User: What surface does this nanobody cover on its target, a terminase from Bacillaceae?

Target: MEMDDKKARAAQTRKLNKIRKDEHEKIVGLLKAIGTYSTSLTPLIETYLDAYVVYTVMYEEWRNDGFQATIMYINKAGHENEMKHPLAQQVADWNSKISKLLELLGLTPKLQKMVNGSTPKSTDKIQAFTQKWAKK

Starting nanobody: QVQLQESGGGLVQAGGSLRLSCAASGSTFSDNINGWYRQAPGKQRELLASILSAVLTDYADSVKDRFTISRDNAKNTVYLQINSLKPEDTAVYYCNSFPIEGGSSSGSYWGQGTQVTVSS

Folding the sequences together gives this model.
């Protein structure tokens, strides 16, 4: 247990560091390509990267849970009920936050789509979740 | 193993305020996403606010002008300040913690909830 947890935490840390590094290179590359990169953007870039890593972890956990829009909840009376998947709610909200951070970096919606090109699948799943619950 | 304990709920008149607290044992909040949810009878559990850091917070549109999430890492405690309370805010409020760097043993943790009742 203790040794397995240590190995798992180390592997997760390496994965998160790689996710962050890859996205950092993408963002800096895009900013340079449109001619707006400056070291003065570093605090905003770091904030974006922190949000992006959080979003990615939560998205992957929701994926591992089958992208379910609902979960079954047993109330105090012992009855099963459907409820909004709590992690999907977080994923949707943090997706909106990273979009706003990208706009603050001066990246247009088209460029945001290009930056998130490896995440069109995440947008589709978030849209399906939002549509399911928006009709209520 | 992480355990979460909410407190600070109770009965309050409309227009009043409460400060909800969520204390953790067994882990620190500094590596976690923390959220506050609520569930009224017959309604879905809804996300109200989440926090990763002092500069990375998010709110549901319905509460963003009235609720404030914060975290005191030294006390391992997350707070939700809930102001200008309305009868429709009556619900059980739940604290949630999701470890970002927890590895394969990670998962979402929930408190037992604290009742907030707003009388008109």
């Amino acid at each position: 247990m203790e040794m397995d947890d240590k190995k798992a935490r180390a592997a997760q840390t390496r994965k998160l560091n790689k996710i962050r590094k890859d996205e950092h290179e993408k963002i800096v590359g895009l900013l340079k390509a449109i001619g707006t990169y400056s070291t003065s953007l570093t605090p905003l870039i770091e904030t974006y990267l922190d949000a992006y890593v959080v979003y990615t972890v939560m998205y992957e956990e929701w994926r591992n849970d089958g992208f379910q829009a609902t979960i079954m909840y047993i109330n105090k009376a012992g009855h099963e009920n459907e409820m909004k998947h709590p992690l999907a709610q977080q994923v949707a909200d943090w997706n909106s936050k990273i979009s706003k951070l990208l706009e603050l970096l001066g990246l247009t919606p088209k460029l945001q789509k290009m930056v998130n090109g490896s995440t069109p699948k995440s947008t589709d799943k978030i849209q399906a979740f939002t549509q399911k619950w928006a009709k209520k | 193993q992480v355990q979460l304990q909410e407190s600070g709920g109770g009965l309050v008149q409309a227009g009043g305020s409460l400060r909800l607290s969520c204390a953790a044992s067994g882990s620190t909040f500094s590596d976690n996403i923390n959220g506050w949810y609520r569930q009224a009878p017959g309604k879905q559990r809804e996300l109200l606010a989440s926090i990763l850091s002092a500069v990375l917070t998010d709110y549901a549109d319905s509460v963003k002008d009235r609720f404030t999430i914060s975290r005191d890492n030294a006390k391992n405690t997350v707070y939700l300040q809930i102001n200008s309370l309305k009868p429709e805010d009556t619900a059980v409020y739940y604290c949630n913690s999701f470890p970002i760097e927890g590895g394969s043993s990670s998962g979402s943790y929930w408190g037992q909830g604290t009742q907030v009742t707003v009388s008109s």

Advisor: It covers a mostly helical face, where target Val54, Val57, Met58, Pro86, Leu87 and Trp94 offer hydrophobic surface among charged residues, plus an adjoining strand around Met83. Numbering is sequential along each chain, with no antibody scheme. The structures and every shift in binding are computed predictions, unconfirmed by measurement. Each variant is built on and compared with the template, the best design so far.

User: Binder Asp58 sits near the like-charged target Asp93, and binder Phe98 rests against target Val57, Met58, Glu61 and Leu87. Do p.Asp58Gly and p.Phe98Trp cost us any binding?

Advisor: Yes, predicted binding falls, and the template stays. No reliable pose emerges. Tryptophan may be too bulky or glycine too flexible, but their effects cannot be separated.

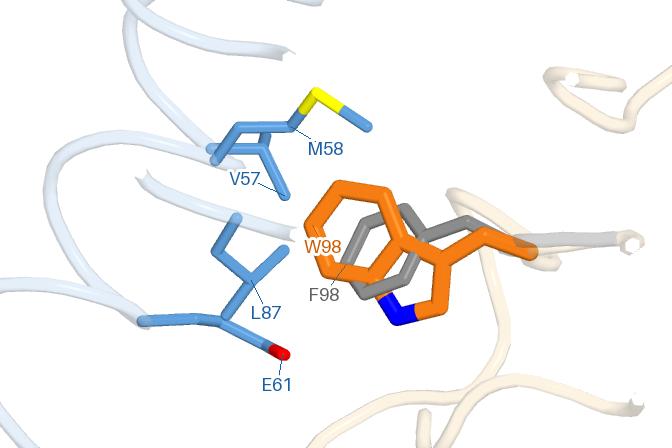
The p.Phe98Trp change, with the old side chain gray, the new one orange, and target Val57, Met58, Glu61 and Leu87 blue. These views use one predicted model apiece and draw its polar contacts as dashes; a bond that most other predictions lack is treated as absent in the text.

User: Binder Leu52, in CDR2, contacts target Asp50, Val54 and Trp94, while CDR3's Gly102 and Ser104 graze target Arg9 and Ala8, respectively. Can p.Leu52Gly, p.Gly102Ser and p.Ser104Ala be regarded as beneficial?

Advisor: No, together they are predicted to be highly detrimental, and the binder's placement is uncertain. Stripping leucine from the hydrophobic patch is the likeliest cause.

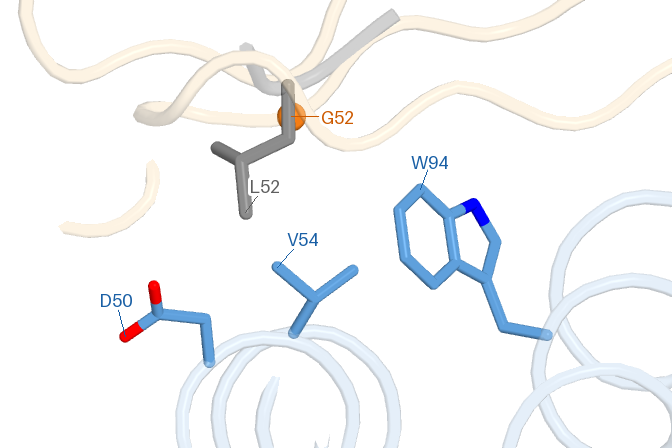
The p.Leu52Gly change beside target Asp50, Val54 and Trp94.

User: Binder Asp58 still faces target Asp93, and CDR3's Ser106 and Ser108 have no steady contacts. Does a variant with p.Asp58Asn, p.Ser106Arg and p.Ser108Tyr retain, exceed or fall short of the template's binding?

Advisor: It far exceeds it in the prediction and becomes the template. Binder Asn58 lies against target Asp93 and Lys97, and binder Leu56 now reaches that lysine too. Binder Tyr108 meets target Pro86, and binder Arg106 brushes target Glu61. Relieving charge repulsion and laying a ring against proline probably help, though neither is tested alone.

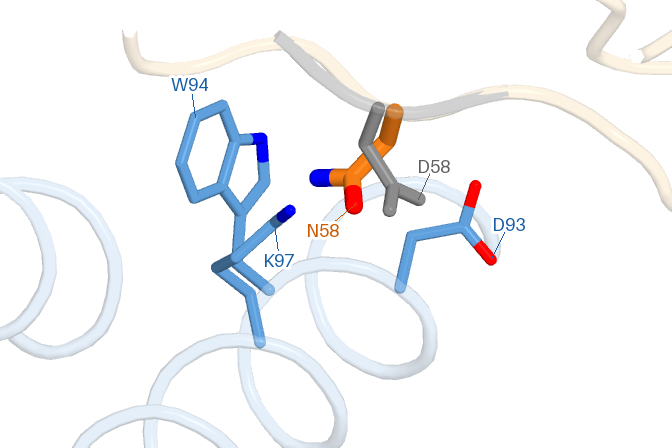
The p.Asp58Asn change beside target Asp93, Trp94 and Lys97.

User: Binder Asn58 touches target Asp93 and Lys97. Binder Ile100 contacts target Val54 and Val57, and its backbone hydrogen-bonds to target Gln12. With p.Asn58Phe and p.Ile100Val, is binding tightened or loosened?

Advisor: Greatly loosened, by the look of the model. Binder Phe58 keeps only target Asp93, and binder Val100 only target Val57. Binder Arg45 loses its backbone bond to target Gln89, although binder Tyr108 gains target Ile71. Valine may be too short, and phenylalanine ill suited to charged neighbours.

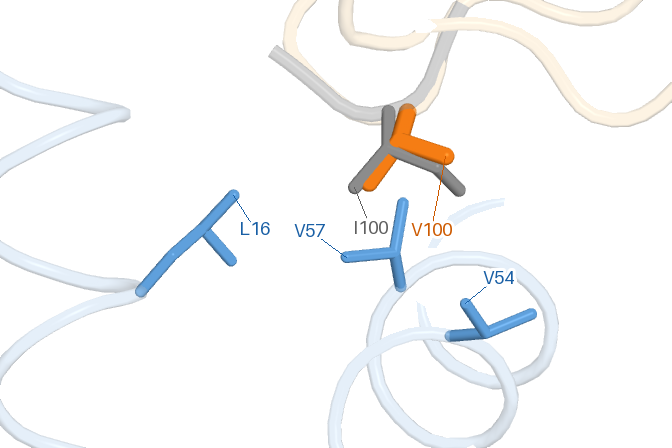
The p.Ile100Val change with target Leu16, Val54 and Val57.

User: Binder Thr57 hydrogen-bonds through its backbone to target Lys97, and binder Ser105 skims target Glu61. In what direction, if any, would p.Thr57Gln and p.Ser105Asn move binding?

Advisor: Predicted binding stays about level, so the template stands. Glutamine keeps the bond, presumably because it needs no particular side chain. Binder Asn105 has no stable contact, and binder Ile100 loses its bond to target Gln12 without evident cost.

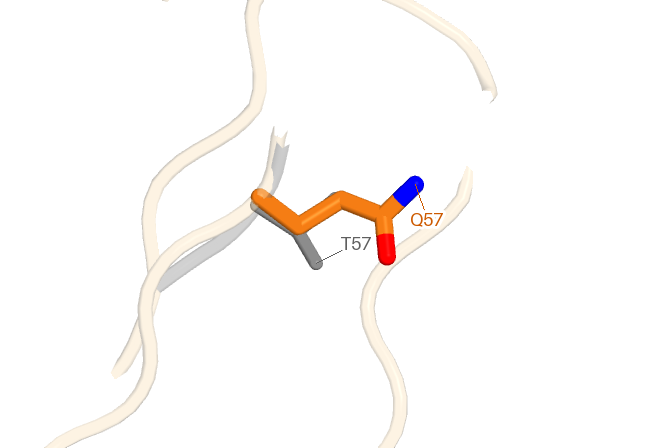
The p.Thr57Gln change, with no target residue near enough to draw.

User: Binder Ile33, in CDR1, touches target Val54, Met58 and Trp94, and binder Leu56 touches target Thr47, Asp50, Ala51, Trp94 and Lys97. How do p.Ile33Trp and p.Leu56Asp affect the thermodynamic favourability of binding?

Advisor: It goes down sharply in the prediction, with no dependable pose. Tryptophan may crowd the patch around target Trp94, while aspartate would bring a like charge near target Asp50.

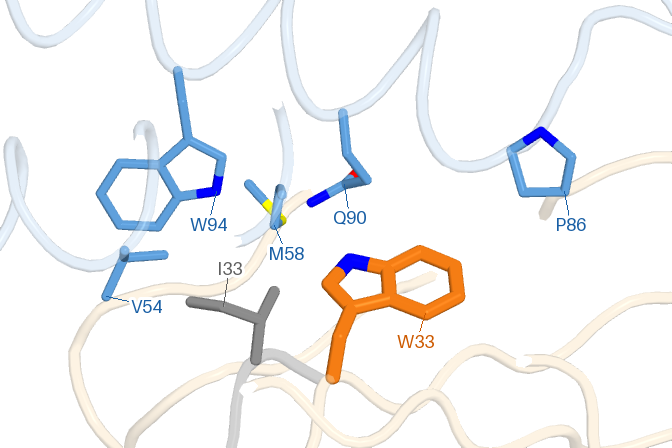
The p.Ile33Trp change among target Val54, Met58, Pro86, Gln90 and Trp94.

User: Binder Asn58 sits against target Asp93 and Lys97, and binder Gly107 just reaches target Glu61. Do p.Asn58His and p.Gly107Leu cost us anything?

Advisor: Yes, a large loss of binding is predicted. Without a trustworthy pose, contacts cannot explain it. Histidine may fit poorly, or CDR3 may need glycine's flexibility.

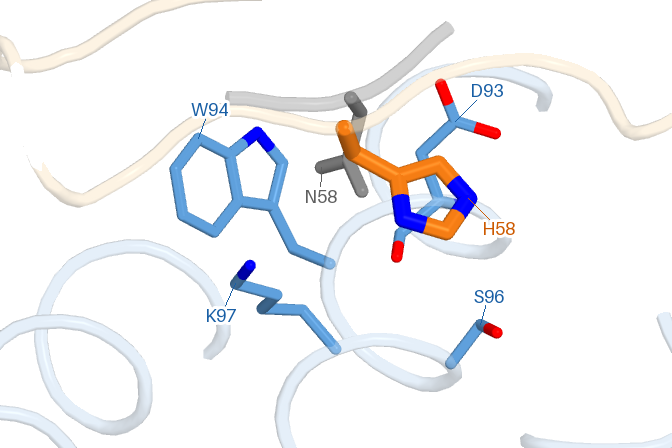
The p.Asn58His change near target Asp93, Trp94, Ser96 and Lys97.

User: Binder Leu52 contacts target Asp50, Val54 and Trp94, binder Asn58 contacts target Asp93 and Lys97, and binder Gly103 grazes target Ala8 and Arg9. Are p.Leu52Phe, p.Asn58Arg and p.Gly103Ile beneficial for engagement?

Advisor: No, the combination is computed to be strongly detrimental and gives no convincing pose. Arginine could pair with target Asp93 but might repel target Lys97, and all three changes add bulk that may not fit.

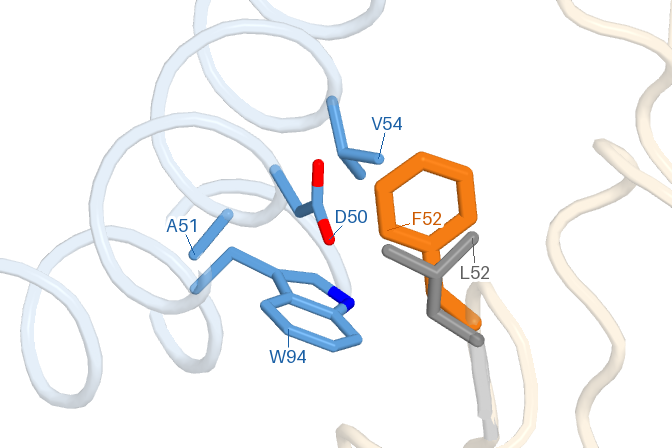
The p.Leu52Phe change, with the variant laid onto the template's pose, by target Asp50, Ala51, Val54 and Trp94.

User: Binder Ile33 meets target Val54, Met58 and Trp94, the backbone of binder Thr57 bonds to target Lys97, and binder Ser105 brushes target Glu61. Determine whether p.Ile33Asp, p.Thr57Val and p.Ser105Pro retain, exceed or fall short of the template's binding.

Advisor: Predicted binding falls far short, and the pose is unresolved. Burying aspartate against hydrophobic residues is a likely penalty, though proline could also distort CDR3.

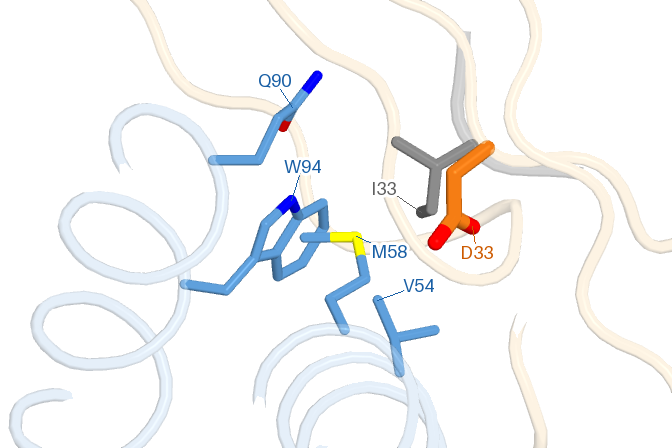
The p.Ile33Asp change, with the variant laid onto the template's pose, by target Val54, Met58, Gln90 and Trp94.

User: Binder Phe98 rests on target Val57, Met58, Glu61 and Leu87, while binder Glu101 only skims target Arg9, Gln12, Thr13 and Leu16. With p.Phe98Tyr and p.Glu101Tyr, is binding tightened or loosened?

Advisor: Tightened, according to the prediction, and this variant becomes the template. Binder Tyr98 keeps the same partners. Binder Tyr101 settles on target Thr13 and Leu16, and its backbone hydrogen-bonds to target Arg9. A ring covering this helix may explain the gain, but the two changes are not separated.

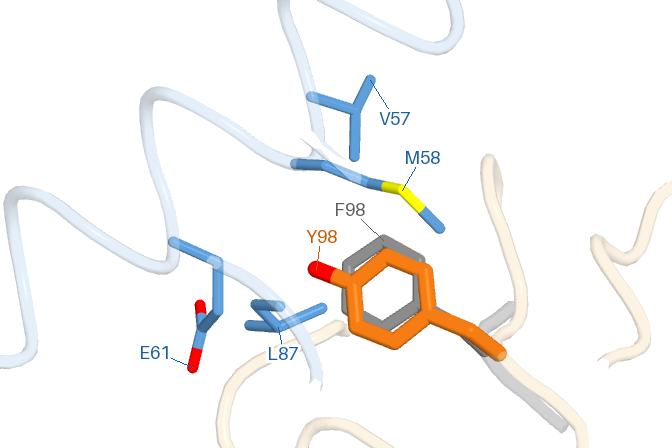
The p.Phe98Tyr change with target Val57, Met58, Glu61 and Leu87.

User: Binder Ile33 touches target Val54, Met58 and Trp94. Binder Ile100 touches target Val54 and Val57, with a backbone bond to Gln12. Which way, if any, would p.Ile33Val and p.Ile100Leu move binding?

Advisor: Upward, as modelled, so both enter the template. The new residues keep the same partners, so contacts do not explain the gain. A subtly better fit around target Val54 is possible.

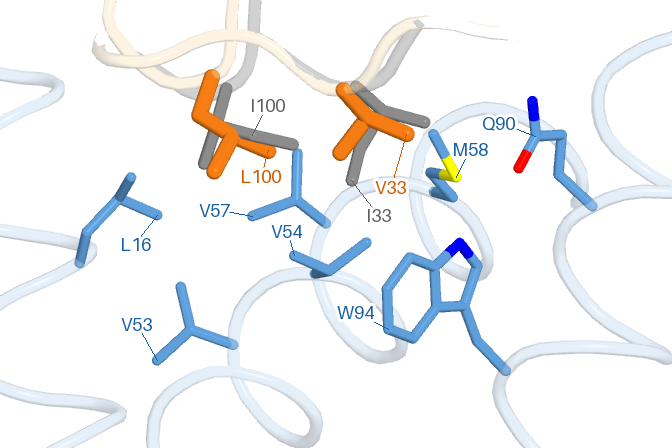
The p.Ile100Leu and p.Ile33Val changes amid target residues including Val54, Val57, Met58 and Trp94.

User: Binder Thr28 and Ala54 make no lasting contact, and binder Val55 grazes target Thr47. How is the favourability of binding affected by p.Thr28Ile, p.Ala54Pro and p.Val55Leu?

Advisor: It is essentially unaffected in the prediction, and the template stays. None of the three gains contact, probably because they are peripheral. Binder Tyr108 loses its contact with target Pro86 without apparent penalty.

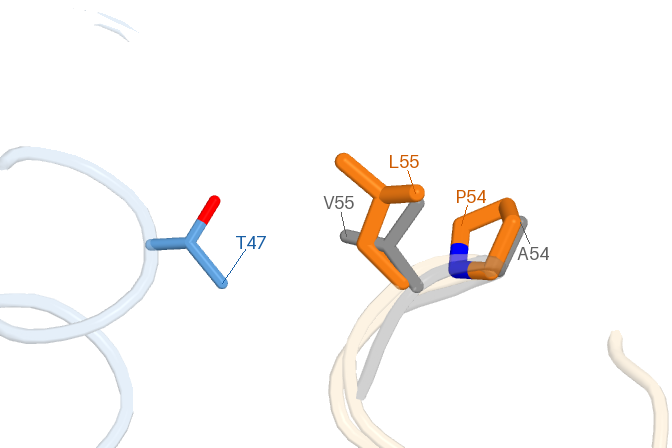
The p.Val55Leu and p.Ala54Pro changes with target Thr47.

User: Do p.Thr28Ile and p.Val55Leu cost anything without the proline? Again, the threonine has no steady partner and the valine brushes target Thr47.

Advisor: No cost; predicted binding holds, but neither is carried forward. Binder Ile28 finds no partner and binder Leu55 still only brushes target Thr47, so the added hydrophobic surface seems to go unused.

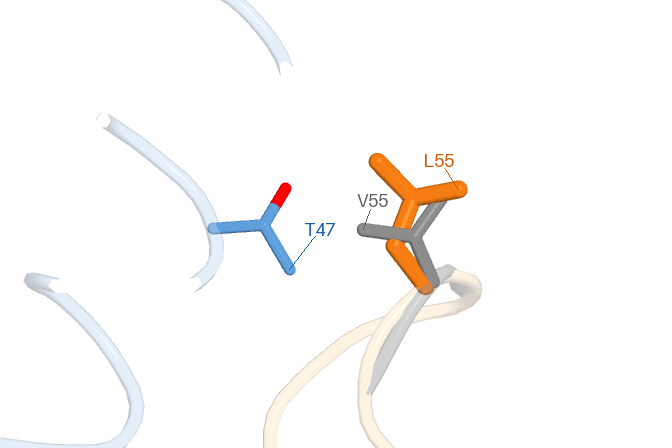
The p.Val55Leu change beside target Thr47.

User: Binder Ser53 lacks a steady contact, and binder Val55 lightly touches target Thr47. Can p.Ser53Asn with p.Val55Leu be regarded as beneficial?

Advisor: No, the pair is predicted to be inconsequential and is left out. Binder Asn53 and Leu55 skim target Asp50 and Thr47, respectively, probably too lightly to matter.

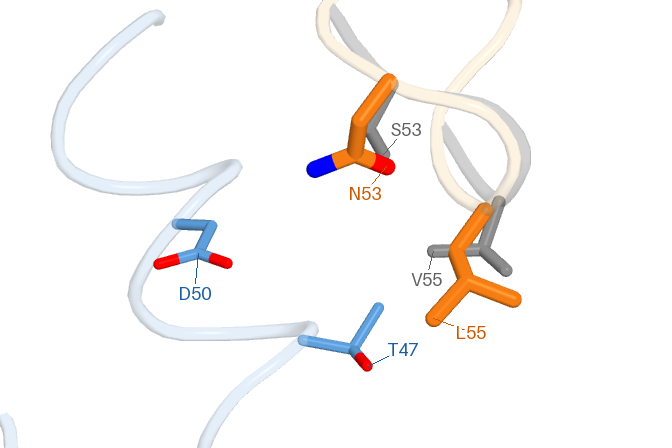
The p.Val55Leu and p.Ser53Asn changes near target Thr47 and Asp50.

User: Binder Val33 contacts target Val54, Met58 and Trp94, and binder Val55 grazes target Thr47. Binder Leu100 contacts target Val54 and Val57, with a backbone bond to Gln12. Do p.Val33Ala, p.Val55Leu and p.Leu100Phe retain, exceed or fall short of the template's binding?

Advisor: They fall short of it in the prediction. Binder Ala33 loses target Trp94 and only grazes Val54, Met58 and Gln90, though binder Asn58 picks up that tryptophan. Binder Phe100 and Leu55 keep their predecessors' contacts. Alanine is probably too small, but phenylalanine may contribute.

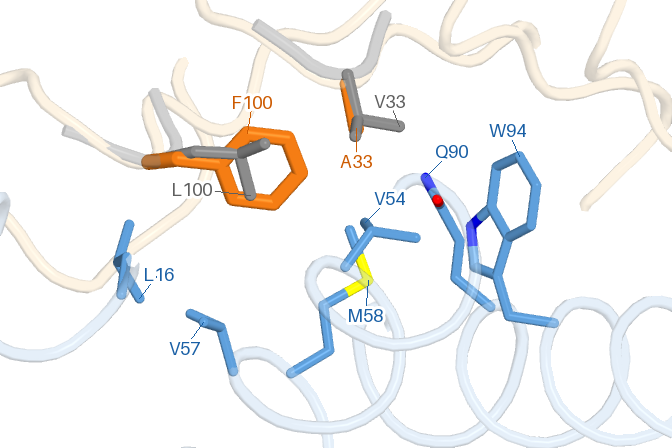
The p.Leu100Phe and p.Val33Ala changes amid target residues including Val54, Val57, Met58 and Trp94.

User: Binder Leu52 lies on target Asp50, Val54 and Trp94, and binder Leu56 on target Thr47, Asp50, Ala51, Trp94 and Lys97. With p.Leu52Val and p.Leu56Phe, is binding tightened or loosened?

Advisor: Much loosened, as modelled, and the pose shifts. Binder Val52 loses target Asp50, while binder Phe56 touches target Asp50, Val54 and Trp94. Binder Val33 leaves target Val54 and Trp94, and binder Tyr37 loses its hydrogen bond to the backbone of target Pro86. New contacts from binder Ser50 to target Gln90, and binder Asn58 to target Asp93 and Trp94, do not compensate. The reshaped pair probably pushes the binder out of register.

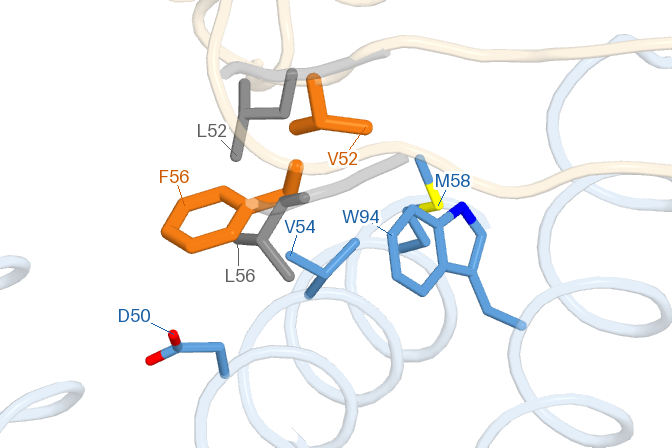
The p.Leu56Phe and p.Leu52Val changes, with the old binder laid onto the new pose, by target Asp50, Val54, Met58 and Trp94.

User: Which design comes out best overall?

Advisor: The template carrying p.Ile33Val, p.Asp58Asn, p.Phe98Tyr, p.Ile100Leu, p.Glu101Tyr, p.Ser106Arg and p.Ser108Tyr. Its predicted binding is far better than the start's, and its confidently modelled interface includes a hydrogen bond from binder Tyr98 to target Glu61.

Final nanobody: QVQLQESGGGLVQAGGSLRLSCAASGSTFSDNVNGWYRQAPGKQRELLASILSAVLTNYADSVKDRFTISRDNAKNTVYLQINSLKPEDTAVYYCNSYPLYGGSSRGYYWGQGTQVTVSS

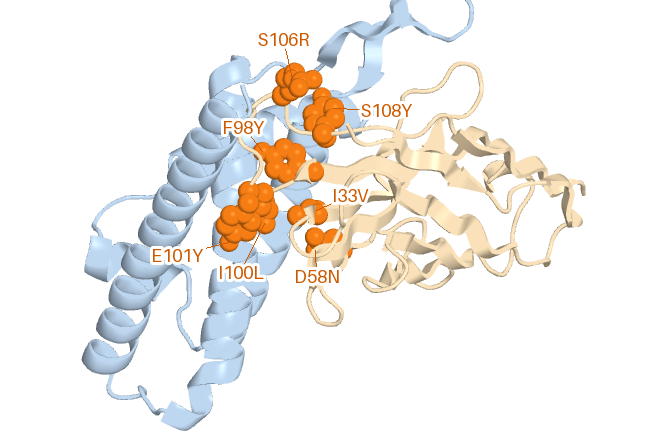
The whole final complex, with the target pale blue, the binder pale orange and side chains that differ from the start as orange spheres.

User: What does this target want from a binder?

Advisor: The predictions favor medium-sized aliphatic side chains over target Val54, Val57 and Trp94: valine at binder position 33 and leucine at 52, 56 and 100. They favor neutral, polar asparagine at binder 58, beside target Asp93. Tyrosines suit binder 98, 101 and 108, facing target Glu61, Leu16 and Pro86, respectively. Binder framework residues Tyr37, Gln44, Arg45, Leu47 and Trp110 hold the target stretch from Met83 to Gln90, though no variant tests them.

Because changes come in groups, individual preferences are inferences. Those tried at binder 28 and 53 to 55 make little difference. The predictions argue against aspartate at binder 33, 56 or 58, very small or bulky residues at 33 and 58, shortening 100 to valine, and replacing the leucines at 52 and 56.